Client: The target is an SMI1/KNR4 family protein from Paenibacillus.

Target sequence: METFERFKFNSRLPFDPGLLKQEHGIDIDDQTLIGLSQYQECWTTDEYVYRILTTEEIREMLDFLQDLACHRGICPLLTDDQSNYIGLYTDGPLRDKVCYLDHEETDLSPGFRHMERFIAKSLQTPGTEWDRLERDYPVVSDRDEQHEHSVHDLKVIQEIDQRLLQEELDEDDMQQLNFSKLTIMPYAESEQICRYLTSDDMFIQEKAVILLRKRNYTAAARSLFEVAKNGMHNGRMAAVFALKQFRTEESKRLLKELKAVLPKPYFT

Starting minibinder sequence: MRDRYERGKYAYDSPDGQILRRTRELLRDPEARELLRATGVDLDNPRVREFLRRVGIDPDSEDFRDYRRRIRFIIWFALFAA

Consultant: All structures and binding effects here are computed predictions that only experiments could confirm.

Client: If the first trial makes F77Y in the binder, what outcome would you anticipate?

Consultant: A predicted decline. F77, on binder helix 5, packs against target M61, F64, Y85 and H103. Tyrosine adds a hydrogen bond to the target's S83 backbone but leaves M61, and binder W76 loses its bond to the F64 backbone. Fitting the hydroxyl in may cost more than it returns. The starting design remains our template, the best so far.

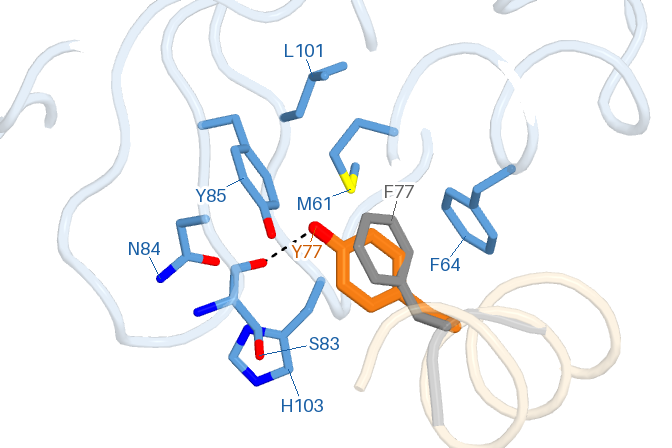
F77Y near target M61, F64, S83, Y85 and H103, with the old side chain gray, the new one orange and target residues blue. Here and below, any dashes link polar atoms that lie close in one sampled model; the text counts only contacts that most of the models share.

Client: Does D16N improve or worsen binding?

Consultant: It worsens predicted binding. D16, on helix 2, hydrogen-bonds to target N234, and asparagine does too. The contacts don't explain the loss, though a charged carboxylate may be the stronger hydrogen-bond acceptor. D16 stays.

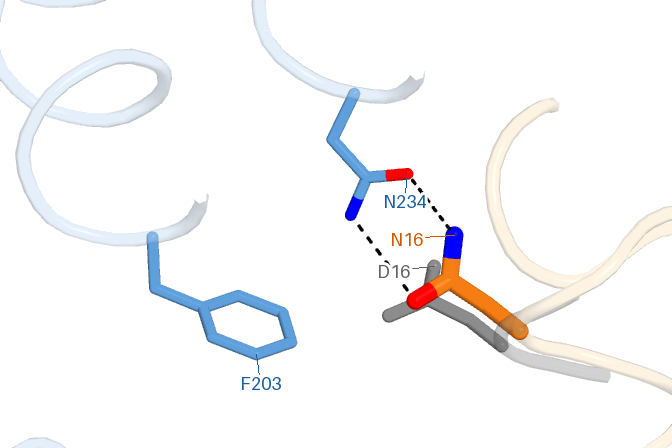
D16N beside target F203 and N234.

Client: Does Y67R improve affinity?

Consultant: No, predicted affinity drops sharply. Binder Y67, on helix 5, rests against target M202 and F203, whereas the arginine variant cannot be placed reliably on the target. That hydrophobic patch probably suits an aromatic ring much better than a flexible, charged side chain.

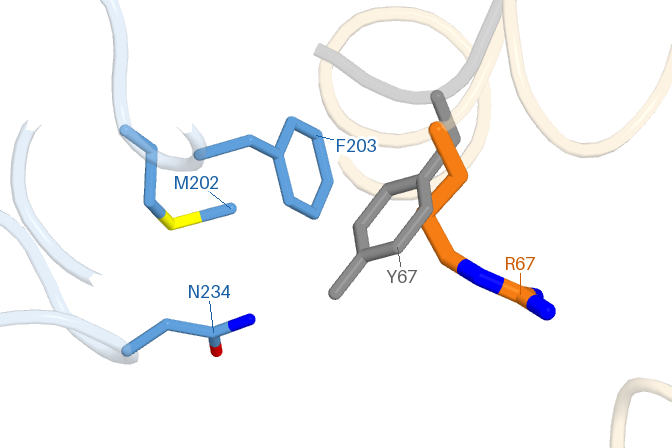
Y67R with target M202, F203 and N234.

Client: What would you expect from D66H, next door?

Consultant: An improvement in predicted binding. D66 touches only target M202, while histidine reaches both M202 and M232. A ring is plausibly a better partner for two methionines than a carboxylate is. Elsewhere, binder F77 gains contact with target S83, and binder W76 loses its hydrogen bond to the F64 backbone. D66H enters the template.

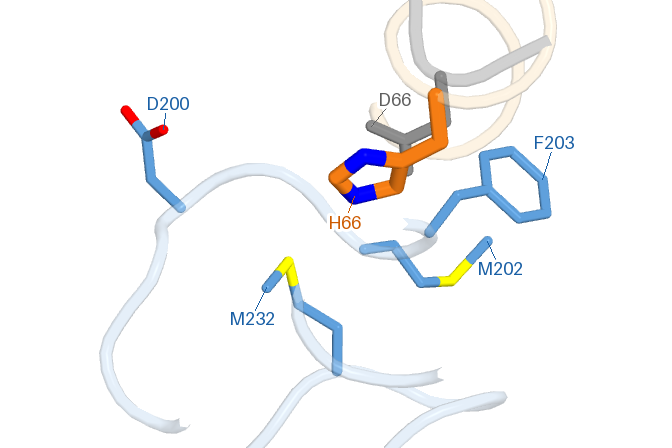
D66H among target D200, M202, F203 and M232.

Client: Does K9H help or hurt?

Consultant: It hurts, in the model. K9, on helix 1, forms a salt bridge with target E206. Histidine, shorter and mostly uncharged, makes no lasting contact. Binder Y5 also loses its hydrogen bonds to target E206 and the N234 backbone, so the damage seems to spread, despite a new salt bridge from binder D3 to target K214. We keep K9.

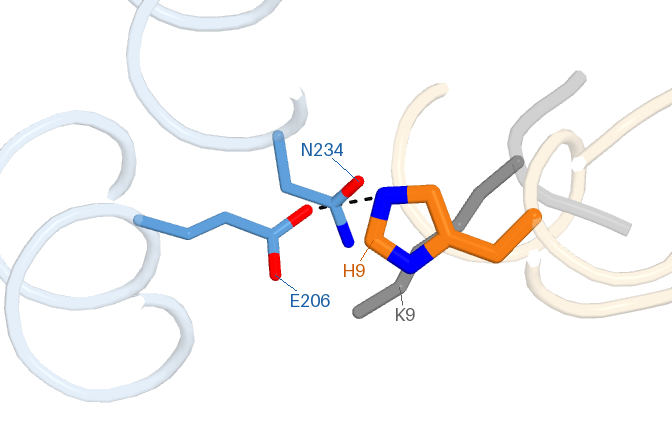
K9H near target E206 and N234.

Client: Does D16S raise affinity?

Consultant: No, computed affinity falls. Serine only grazes target N234, where aspartate makes a hydrogen bond. Since asparagine also falls short, this position appears to need both the reach and the charge of aspartate.

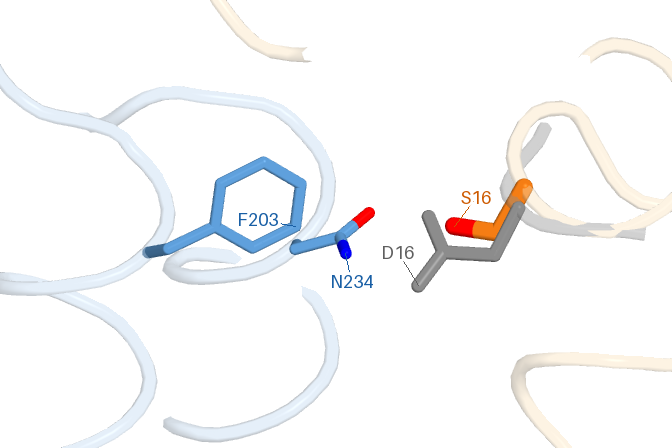
D16S with target F203 and N234.

Client: What outcome do you anticipate for W76E?

Consultant: A predicted improvement. W76, on helix 5, lies against target F64, D67 and L68, and glutamate keeps F64 and L68. Binder F80 now gains target E60 and M61, while binder A81 loses F64. Glutamate is no obvious match for hydrophobic neighbours, so my inference is that removing the bulky indole lets the end of the helix settle better. W76E joins D66H in the template.

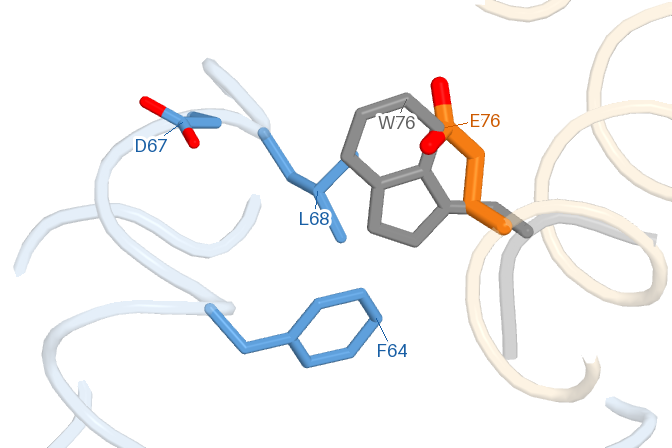
W76E beside target F64, D67 and L68.

Client: Is binding better or worse with G8A?

Consultant: Neither; the prediction looks neutral. Neither residue makes a lasting target contact from this spot on helix 1. Nearby, binder M1 trades its backbone bond with target K214 for one with D131, and binder R2 loses target E105 and D131, with little net effect. G8 stays.

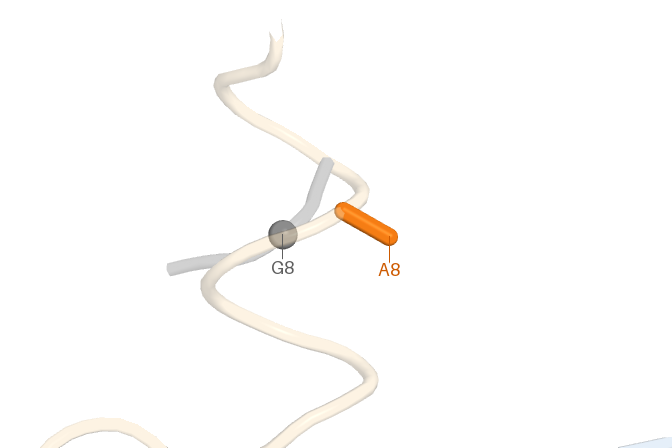
G8A, with no target residue close enough to be drawn.

Client: Does K9R improve affinity?

Consultant: No, predicted affinity is steady. Arginine preserves the salt bridge to target E206 and also packs against it, while binder R2 gains a salt bridge to target D131. Set beside histidine, this suggests that a long, positive side chain is what counts. The template retains lysine.

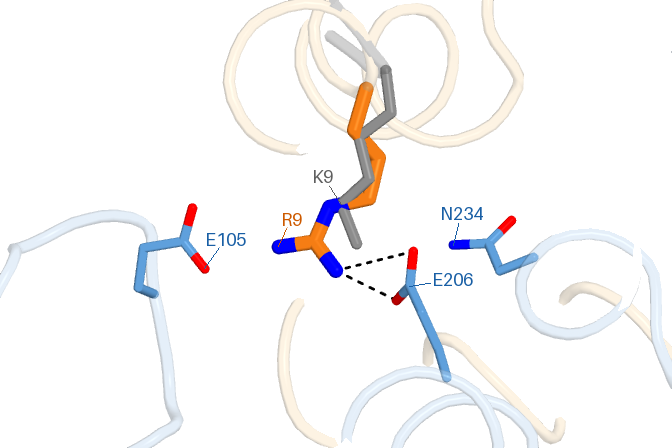
K9R near target E105, E206 and N234.

Client: What would you expect if the next trial makes R72Y?

Consultant: Essentially no predicted change. Although position 72 is on helix 5 among interface residues, neither arginine nor tyrosine engages the target consistently. That probably explains why such different chemistry is tolerated. R72 remains.

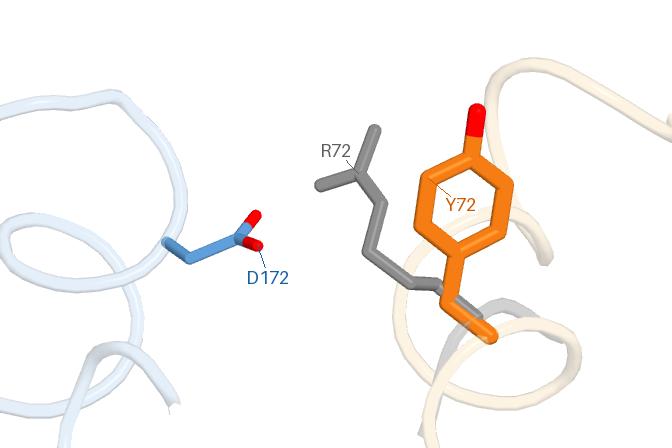
R72Y with target D172.

Client: Does R24K strengthen or weaken binding?

Consultant: Neither, by the prediction. R24, on helix 2, forms a salt bridge with target E104, and lysine does the same. Either positive group seems to serve, and the template is unchanged.

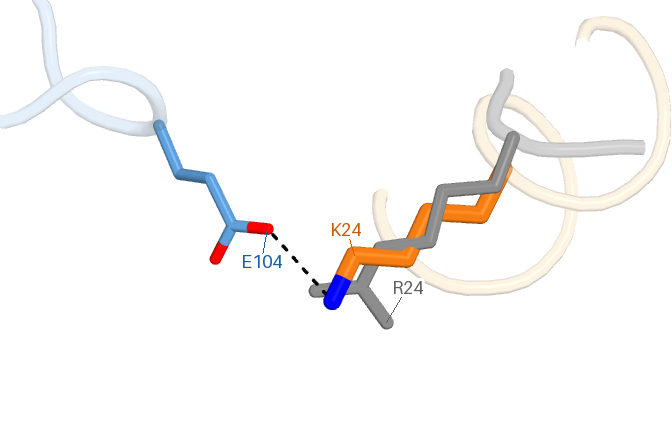
R24K beside target E104.

Client: Is affinity any higher with F80E?

Consultant: No, it is predicted to be far lower. F80, near the end of helix 5, packs against target E60, M61 and F64. With glutamate, no dependable bound arrangement emerges. The change removes a ring from a largely hydrophobic patch and would put negative charge near E60, and both are likely to hurt.

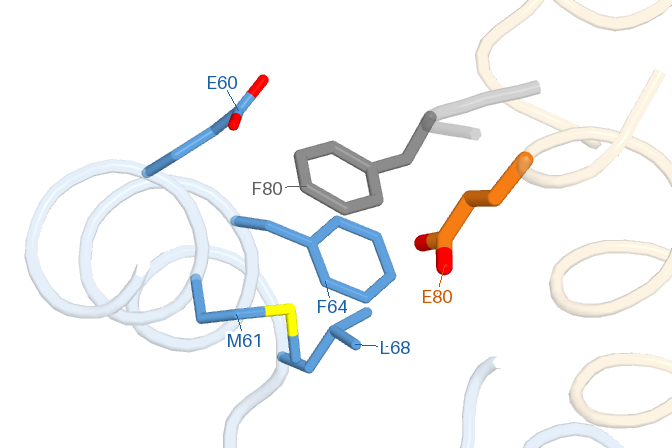
F80E, with the variant laid onto the earlier design's pose, near target E60, M61, F64 and L68.

Client: What do you anticipate from F77Y in the current template?

Consultant: Essentially no change in predicted binding. F77 now contacts target F64, S83, Y85 and H103. Tyrosine keeps those neighbours and hydrogen-bonds to S83 and Y85, while binder F73 gains target F64 and loses E105. The new bonds may merely repay the cost of taking a hydroxyl out of water. The same change is harmful in the starting design, so context seems to matter. F77 stays.

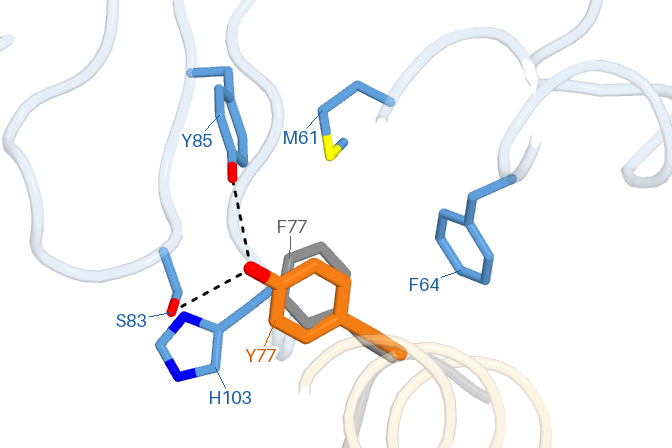
F77Y among target M61, F64, S83, Y85 and H103.

Client: Does F80R improve or worsen binding?

Consultant: It worsens modelled binding, though less severely than F80E. Arginine holds on to target F64 but loses M61 and E60, forming no salt bridge with the latter. Binder F77 picks up M61, but binder R69 loses its hydrogen bond to target Q176. With both charges unfavorable, position 80 appears to want a hydrophobic ring.

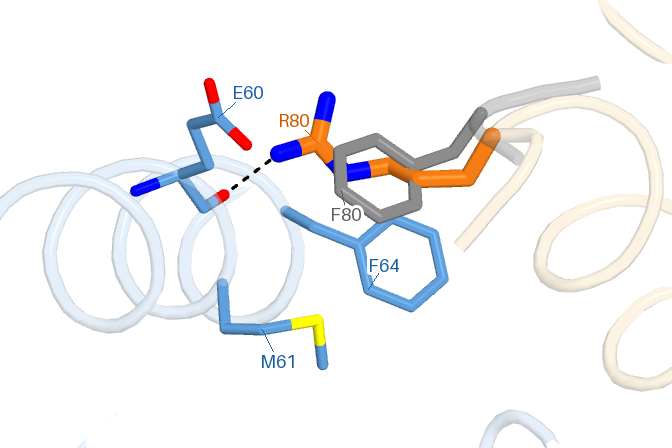
F80R with target E60, M61 and F64.

Client: Does D3L improve affinity?

Consultant: No, predicted affinity drops. D3, in the binder's opening loop, forms a salt bridge with target R213. Leucine packs against target F241 instead, while binder M1 loses its bond to target K214 and binder R2 loses target E105 and D131. The hydrophobic contact apparently cannot replace that polar network, so D3 stays.

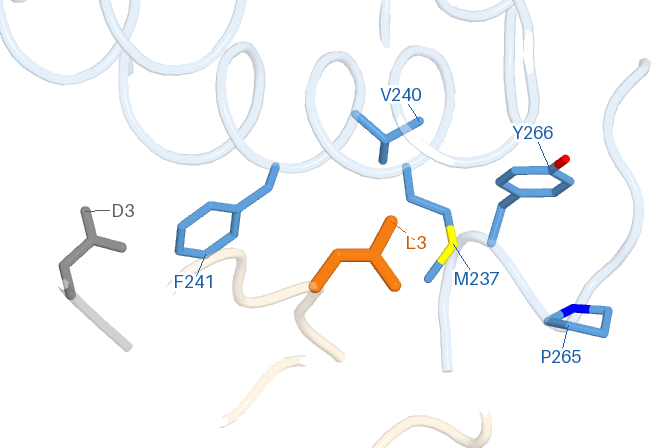
D3L, with the old binder laid onto the new pose, near target M237, V240, F241, P265 and Y266.

Client: What would you expect from E76Q?

Consultant: Essentially no predicted change. Glutamate touches target F64 and L68, and glutamine touches only F64. The negative charge therefore looks dispensable, which fits the idea that W76E helps by shedding bulk. The template keeps E76.

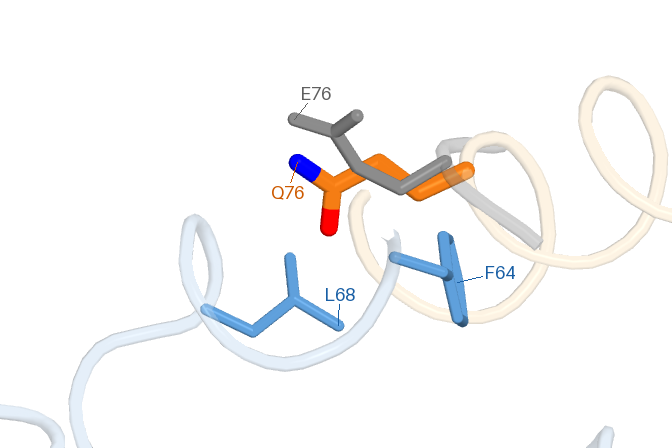
E76Q beside target F64 and L68.

Client: Does R7K help or hurt binding?

Consultant: Neither; it is computed to be neutral. This helix 1 position has no lasting target contact with either residue. Small shifts occur nearby, such as binder M1 switching its backbone bond from target K214 to D131, without an evident net effect. R7 stays.

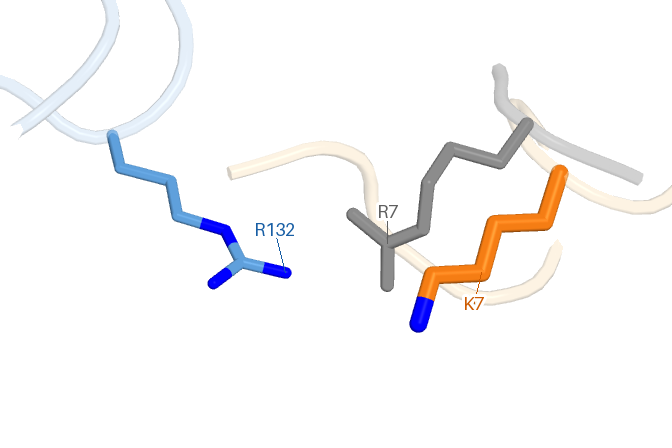
R7K near target R132.

Client: Which design is best overall?

Consultant: The template carrying D66H+W76E. It is predicted to bind far better than the starting design, and its interface is modelled with confidence.

Final sequence: MRDRYERGKYAYDSPDGQILRRTRELLRDPEARELLRATGVDLDNPRVREFLRRVGIDPDSEDFRHYRRRIRFIIEFALFAA

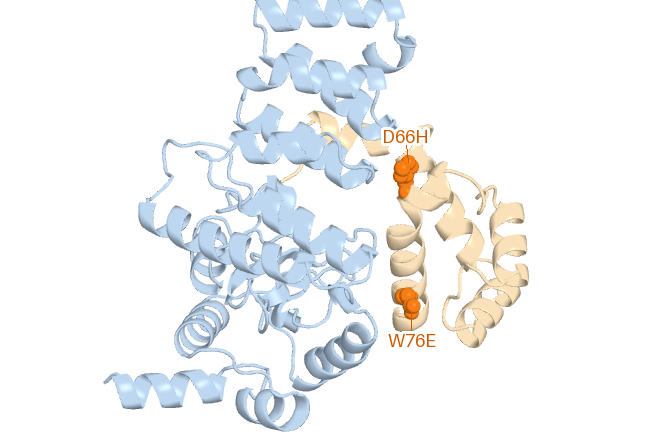
The whole final complex, with the target pale blue, the binder pale orange and the side chains that differ from the start as orange spheres.

Client: So what does this target want from a binder?

Consultant: The predictions favor rings along helix 5: binder Y67 against target M202 and F203, H66 against M202 and M232, and F80 against E60, M61 and F64. Phenylalanine suits position 77, where tyrosine at best breaks even. At 76, beside target F64, glutamate is favored over tryptophan, and glutamine does about as well.

They also favor specific polar pairings: aspartate at binder position 3 for target R213, aspartate at 16 for N234, and lysine or arginine at 9 and 24 for E206 and E104. Binder Y5, R69 and F73 make extensive contacts too, though no trial changes them. Positions 7, 8 and 72 tolerate the changes tried but offer no gain.

The predictions argue most strongly against arginine at 67 and glutamate at 80. They also disfavor arginine at 80, histidine at 9, leucine at 3, and asparagine or serine at 16.